# Nanobody substitutions against a phytocyanin domain

A phenylalanine on one of the target's loops is the landmark of this site, with side chains from both the nanobody's framework and its binding loops gathered around its ring. The target is a phytocyanin domain-containing protein from a monocot plant (Liliopsida), and the binder is a 121-residue nanobody (VHH).

Target sequence: MKKLILVVIWGTFLTGGQQRSAAVEHIVGNSTWTIPASNSYYNDWARNTTFLVGDDLVFKFETGFYDMIQVSREEYEGCRYENPYRSFVIGPAKITFREEGTFYYLCSFGNYCSLGMNFYVYVQA

Starting nanobody: EVQLVESGGGLVQPGGSLRLSCAASGRGLGIYVAGWFRQAPGKGRELVASIRWGSGSTYYPDSVEGRFTISRDNAKRMVYLQMNSLRAEDTAVYYCAADVITPGRRPKRYWGQGTQVTVSS

Backbone model:
Amino acid sequence: MKKLILVVIWGTFLTGGQQRSAAVEHIVGNSTWTIPASNSYYNDWARNTTFLVGDDLVFKFETGFYDMIQVSREEYEGCRYENPYRSFVIGPAKITFREEGTFYYLCSFGNYCSLGMNFYVYVQA
Amino acid sequence: EVQLVESGGGLVQPGGSLRLSCAASGRGLGIYVAGWFRQAPGKGRELVASIRWGSGSTYYPDSVEGRFTISRDNAKRMVYLQMNSLRAEDTAVYYCAADVITPGRRPKRYWGQGTQVTVSS
Repeated sequence: MKKLILVVIWGTFLTGGQQRSAAVEHIVGNSTWTIPASNSYYNDWARNTTFLVGDDLVFKFETGFYDMIQVSREEYEGCRYENPYRSFVIGPAKITFREEGTFYYLCSFGNYCSLGMNFYVYVQA
Repeated sequence: EVQLVESGGGLVQPGGSLRLSCAASGRGLGIYVAGWFRQAPGKGRELVASIRWGSGSTYYPDSVEGRFTISRDNAKRMVYLQMNSLRAEDTAVYYCAADVITPGRRPKRYWGQGTQVTVSS
């Protein structure tokens, strides 16, 4: 009885522990932060990536040609940025995830957000 | 077909000035942002100035701020870089770049062929 309970607890802990290896640095889109070829490019990348608390998010963009604005869900859905949580105008930009949650990002230049310079991430504890 | 063509490069003494020009051509083109980049031998390409086309807002890195001025002429589709108080470390090939939209296409980055600027006594 105690050995079976310890094995189950140990197995569960090891499975959980294996997913908390060294923090990962995620290069947004695995390349530069720019106007993508399709509107879904960055969200497709984000959906195929696991983000954990402690991980870094890196935006590689040319200063003066792009920016990165962290916004609310409501602003994200409308490509609005009047009340940003964070604004980065100098590239490259690096963000460390300090807590679990859903975070929304876009570029404020021209109509670039509407052209697919936007995405959101789910960050797990 | 979108083309960016630079001109105005050359040899200049330290402390001198040069003005670079970039002509954008193409049917029905619109410009979102334009800028100047430079690349010295053995170094990476770096931005030296940009201008948001609509607002006219500019950006300069610390290395050139106060010495370089970007401007544009919307009617002529021209981008200019006035370079003053030139130093030996400003020696590089200077490239014009712009994010350009044309009818029926998504916007994309276009690059000129580059113009050499050499600052030497």

All structures and effects here come from comparing computer predictions, and none is measured. Residues are numbered sequentially along each chain, without an antibody numbering scheme.

That phenylalanine is target Phe65, which initially contacts binder Val33, Phe37, Leu47, Ser50 and Arg109. Near it lie the target's acidic Glu62 and Asp67. Most of the site consists of loops, but target Tyr112 and Leu115 are helical and face the binder's CDR3. Every substitution is in the binder, and each candidate is compared with the parent sequence, the best design up to that point.

## R106T

R106T is predicted to destabilize the complex severely. In the parent, binder Arg106 in CDR3 hydrogen-bonds to target Asn39 and to the backbone of Pro36, Ala37 and Leu115, while lying against Ala37, Ser38 and Leu115. The candidate has no reliable docked position. Threonine is probably too short to span this region, and the starting sequence remains the parent.

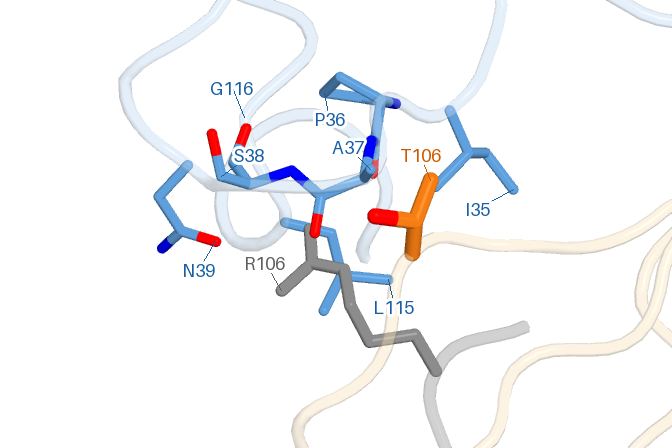
R106T is overlaid on the parent's pose near target Pro36, Ala37, Asn39 and Leu115, with the old side chain gray, the new one orange and target residues blue. Only one of the repeated predictions is pictured each time, with dashes for its possible hydrogen bonds; the description keeps to bonds found in a majority of the models.

## G35L, R106P and R109Q

With G35L, R106P and R109Q together, the modelled interaction gets much weaker, and the binder cannot be placed with confidence. Proline removes the hydrogen-bond donors of binder Arg106. Glutamine lacks the charge that binder Arg109 uses in its salt bridge to target Glu62, and leucine adds bulk where CDR1 Gly35 just grazes target Phe65. Any of these could be responsible, and none is kept.

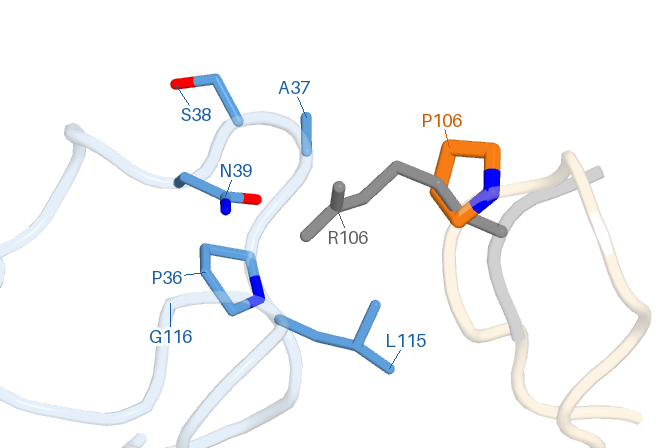
R106P is shown on the parent's pose beside target Pro36, Ala37, Asn39 and Leu115.

## Y32F, P103S and R105G

The combination of Y32F, P103S and R105G is predicted to stabilize the complex. Binder Tyr32 in CDR1 hydrogen-bonds to target Asn111 and rests on Tyr112. Phenylalanine gives up that bond but lies against Gly110, Asn111 and Tyr112, which suggests that a plain aromatic ring suits this surface. CDR3 positions 103 and 105 have no persistent target contact before or after, though they could influence the loop's shape.

The gain comes despite losses elsewhere, including the hydrogen bonds from binder Arg106 to target Ala37 and from binder Arg109 to target Tyr66. It cannot be assigned to one substitution, and all three enter the parent sequence.

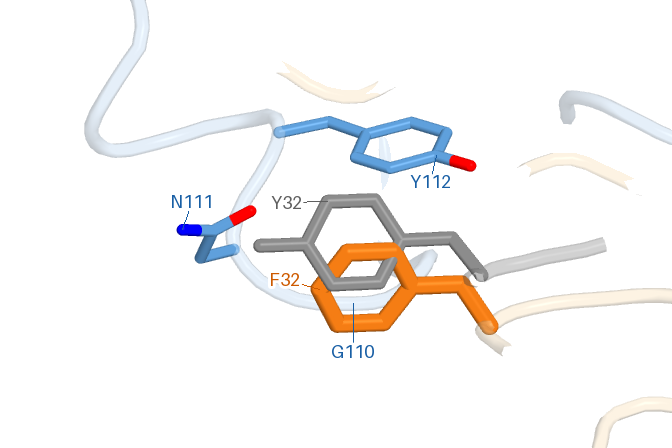
Y32F is shown against target Gly110, Asn111 and Tyr112.

## F32Y and D99F

Pairing F32Y with D99F is predicted to be very harmful. No dependable pose emerges, and the parent is unchanged. Binder Asp99 in CDR3 sits against target Phe65 and hydrogen-bonds to Tyr112. Phenylalanine cannot make that bond and needs more room. Because the starting design docks with tyrosine at binder position 32, D99F is the likelier cause, although it is not tested alone.

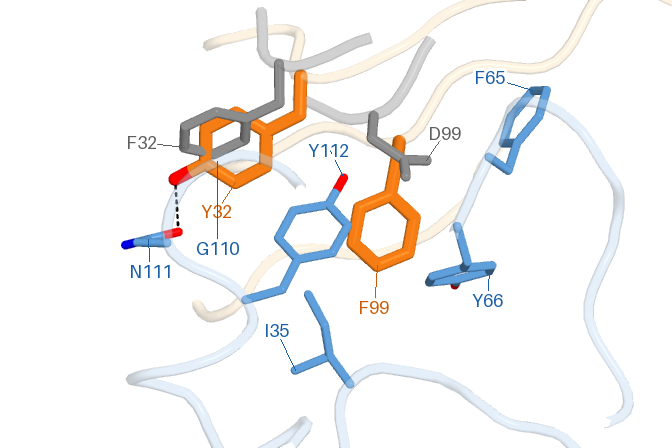
F32Y and D99F appear with target Phe65, Tyr66, Asn111 and Tyr112.

## G35S

G35S alone makes the modelled interaction far weaker and is discarded. Binder Gly35 only brushes target Phe65, yet with serine the model finds no convincing arrangement of the complex. So faint a contact does not explain the effect directly. The absence of a side chain may leave room for the target's ring or for neighboring binder residues, which would also fit the earlier result with leucine.

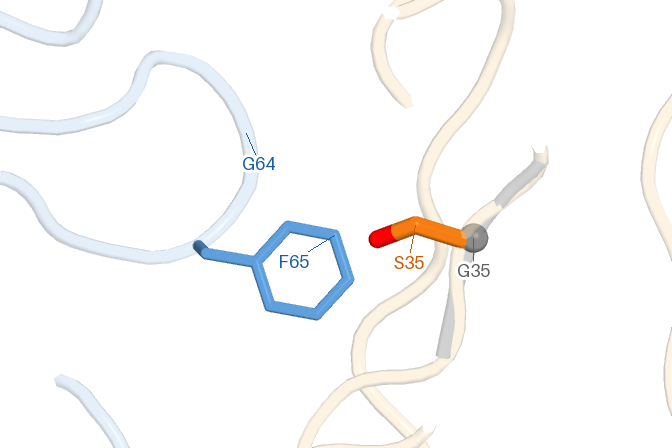
G35S is superimposed on the parent's pose next to target Gly64 and Phe65.

## R52G

For R52G, the prediction is a strongly destabilized complex. Binder Arg52 in CDR2 forms a salt bridge with target Asp67, hydrogen-bonds to the side chain and backbone of Ser108, and lies on Phe109. Arginine suits this spot because it offers charge, donors and a broad packing surface together. Glycine offers none of these, which plausibly explains why the docking becomes uncertain. Arg52 stays.

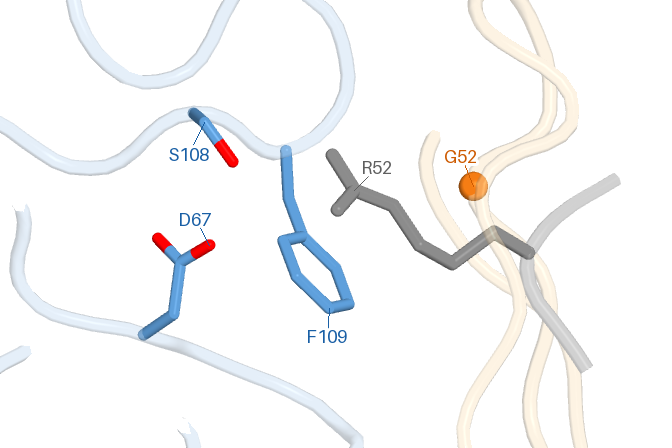
R52G is drawn with target Asp67, Ser108 and Phe109.

## A97T and R109Y

Together, A97T and R109Y are predicted to do major harm, leaving the binder without a well-defined placement. Binder Ala97, at the base of CDR3, makes marginal contact with target Phe65, and threonine may crowd it. Tyrosine at binder position 109 could in principle pack on Phe65 as arginine does, but it cannot replace the salt bridge to target Glu62. The two effects are not separable, and the pair is dropped.

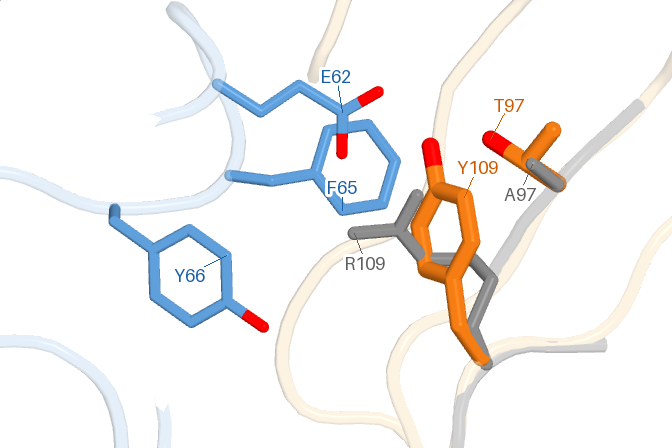
R109Y and A97T are laid onto the parent's pose near target Glu62, Phe65 and Tyr66.

## R109L

The modelled interaction weakens sharply with R109L. Here the loss of binder Arg109 alone is enough to leave the pose unresolved. Leucine offers a nonpolar surface for target Phe65 but no partner for Glu62. Glutamine and tyrosine, tried earlier alongside other substitutions, are also uncharged, so the salt bridge is a likely common factor. The parent keeps its arginine.

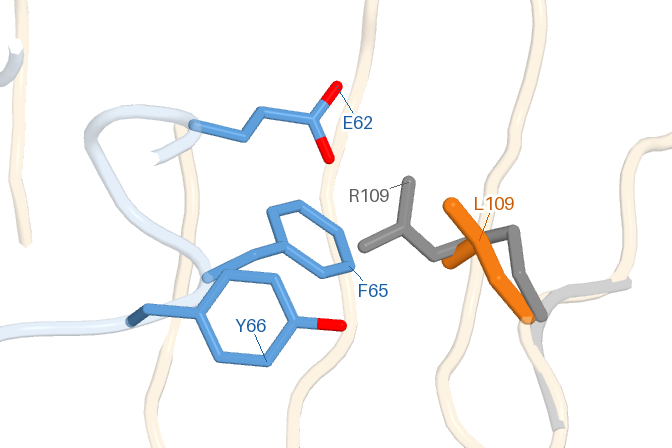
R109L is placed on the parent's pose by target Glu62, Phe65 and Tyr66.

## A97L and P107V

A97L combined with P107V is predicted to destabilize the complex greatly, and no trustworthy pose remains. Binder Pro107 in CDR3 nestles against target Ile35, Tyr112 and Leu115. Valine is similarly nonpolar but does not constrain the backbone as proline does. Leucine at binder position 97 again puts a larger group near target Phe65. Either could matter, and neither is carried forward.

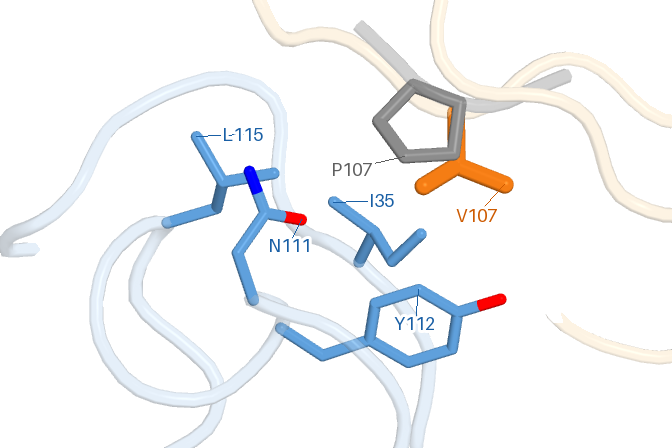
P107V is overlaid on the parent's pose among target Ile35, Tyr112 and Leu115.

## P107V

On its own, P107V is predicted to be very harmful. This candidate does dock, and binder Val107 still touches target Ile35 and Tyr112, but it loses Leu115. Neighboring binder Arg106 also loses both its packing on Leu115 and its hydrogen bond to that residue's backbone. Proline therefore seems to position this part of CDR3 as well as provide a nonpolar surface, and it is retained.

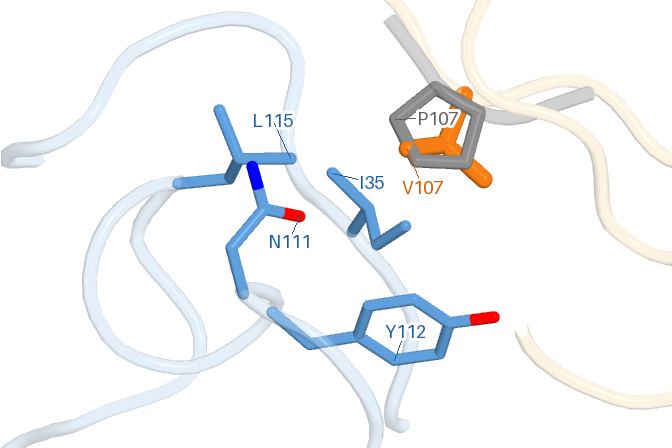
P107V is shown with target Ile35, Asn111, Tyr112 and Leu115.

## T102G

With T102G, the modelled interaction gets stronger. Neither threonine nor glycine at this CDR3 position has a lasting target contact, so the effect is presumably indirect. The backbone of binder Gly105 gains a hydrogen bond to target Asn111, while binder Arg106 loses its bond to the backbone of target Leu115. Glycine may let the loop settle into a more favorable shape. This candidate becomes the parent sequence.

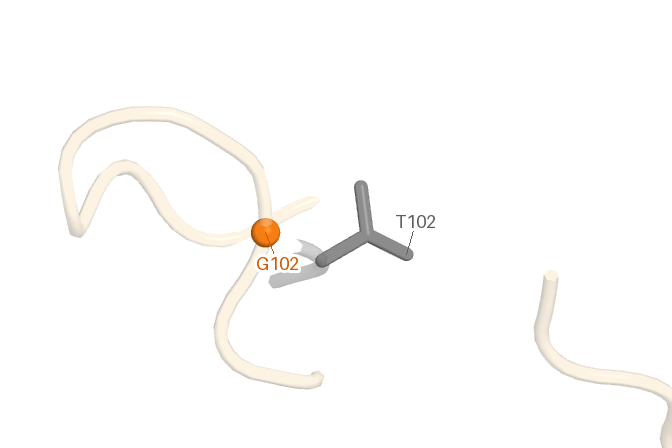
T102G is shown with no target residue close enough to be drawn.

## L29F and Y59L

L29F and Y59L are jointly predicted to be helpful. Binder Tyr59 in CDR2 lies against target Thr63 and Ile90. Leucine keeps those contacts and adds Val89, so a branched aliphatic side chain may fit this largely nonpolar patch well. Elsewhere, binder Asp99 gains packing on target Tyr112, and binder Ser50 loses contact with target Phe65.

Binder position 29 in CDR1 makes no consistent target contact with either side chain, but an indirect contribution cannot be excluded. Both substitutions join the parent.

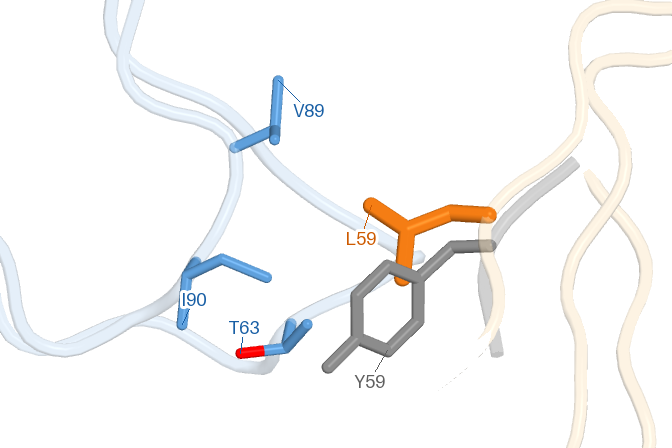
Y59L is drawn against target Thr63, Val89 and Ile90.

## L59G, D99S and G105K

Introducing L59G, D99S and G105K is predicted to destabilize the complex heavily, and the model no longer settles on a pose. Glycine strips away the packing of binder Leu59 on target Thr63, Val89 and Ile90. Serine may be too short to reproduce the hydrogen bond from binder Asp99 to target Tyr112. Lysine could disturb the backbone shape that lets binder Gly105 bond to target Asn111. Their shares are unknown, and the parent stands.

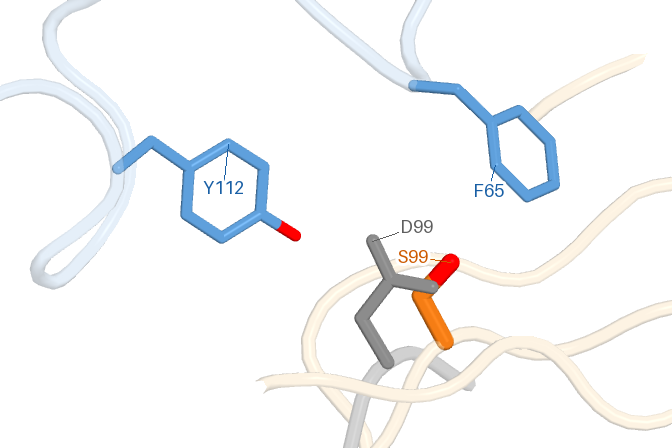
D99S appears beside target Phe65 and Tyr112.

## S50T and P107V

S50T with P107V leaves the modelled interaction much weaker, with no credible docking. Binder Ser50 in CDR2 sits against target Gly64 and hydrogen-bonds to its backbone. Threonine retains a hydroxyl but adds a methyl group in what may be a tight space. Since P107V is already predicted to be harmful alone in an earlier parent, this result says little about S50T. Both are set aside.

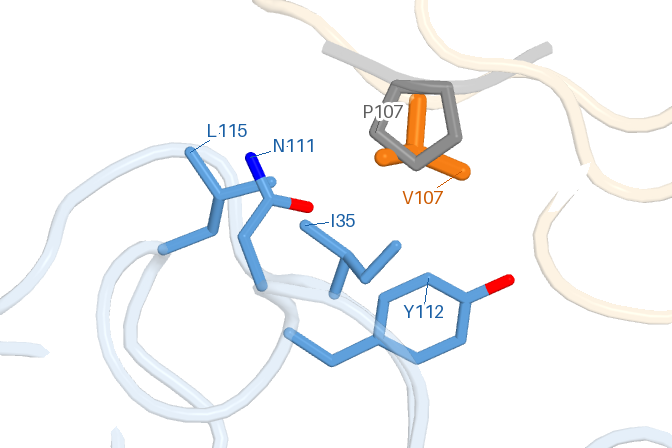
P107V is pictured near target Ile35, Asn111, Tyr112 and Leu115.

## R106W

R106W is predicted to be harmful, though less so than R106T in the starting design. In the current parent, binder Arg106 hydrogen-bonds to the backbone of target Pro36 and packs against Leu115. Tryptophan keeps the Leu115 contact and reaches Ile35, and binder Pro107 regains contact with Leu115, but the hydrogen bond disappears.

Extra nonpolar packing apparently does not make up for it. Taken with threonine and proline, this suggests that the position favors a long, flexible hydrogen-bond donor. Arg106 remains.

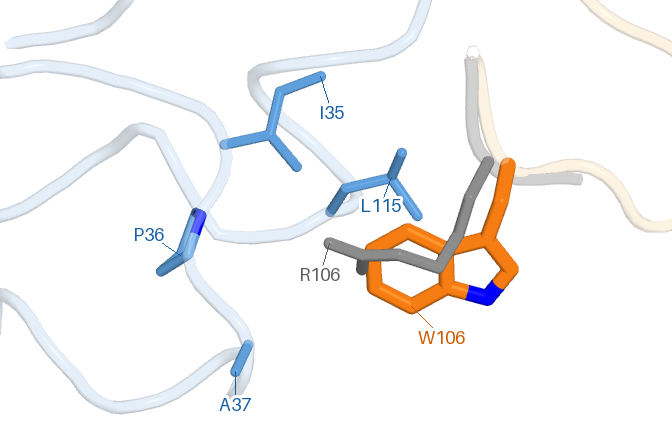
R106W is shown with target Ile35, Pro36, Ala37 and Leu115.

## I101A and P107E

A large destabilization is predicted for I101A with P107E, and the binder's position becomes unreliable. Binder Ile101 in CDR3 only skims target Asn111, so alanine removes little direct contact. Glutamate at binder position 107 removes proline's constraint and brings a charge toward target Ile35 and the ring of Tyr112. That makes P107E the more plausible cause, although it is not isolated. Neither is adopted.

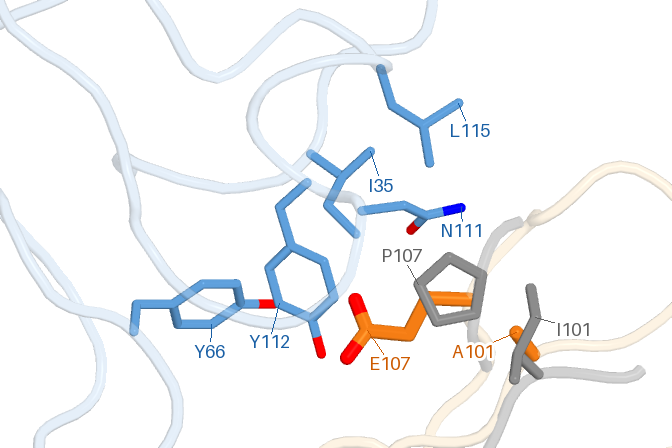
P107E and I101A are superimposed on the parent's pose near target Ile35, Asn111, Tyr112 and Leu115.

## The resulting nanobody

The best design overall is the candidate that adds L29F and Y59L to the earlier Y32F, P103S, R105G and T102G. Its interface is modelled with confidence, and its predicted interaction is much stronger than that of the starting nanobody.

Final sequence: EVQLVESGGGLVQPGGSLRLSCAASGRGFGIFVAGWFRQAPGKGRELVASIRWGSGSTLYPDSVEGRFTISRDNAKRMVYLQMNSLRAEDTAVYYCAADVIGSGGRPKRYWGQGTQVTVSS

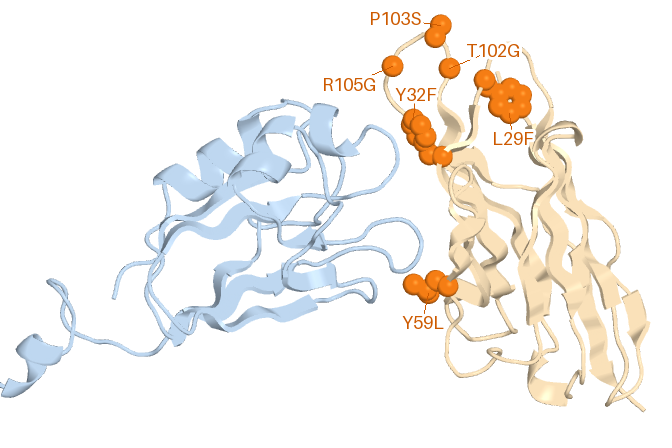
The whole final complex is shown with the target pale blue, the binder pale orange and the side chains that differ from the start as orange spheres.

## What this target wants from a binder

The predictions favor a close fit around target Phe65, supplied by binder Val33, Phe37, Asp99 and Arg109, with arginines serving the nearby acidic residues. Binder Arg52 pairs with target Asp67, and binder Arg109 with target Glu62. Toward the helical part of the site, the models prefer arginine at binder position 106 to reach the backbone of target Pro36, and proline at 107 to sit on target Ile35 and Tyr112.

Glycine is favored at binder position 102, probably for loop shape. Binder Phe32 on target Gly110 to Tyr112, and binder Leu59 on target Thr63, Val89 and Ile90, appear to provide suitable nonpolar packing, though each arrives with other substitutions. The hydrogen bonds from binder Ser50 to target Gly64 and from binder Asp99 to target Tyr112 also look worth preserving, on similarly indirect evidence.

The predictions argue against trading the interface arginines for uncharged residues, replacing binder Pro107, or adding a side chain at binder Gly35. Less certainly, they also discourage enlarging binder Ala97, which borders the ring of target Phe65.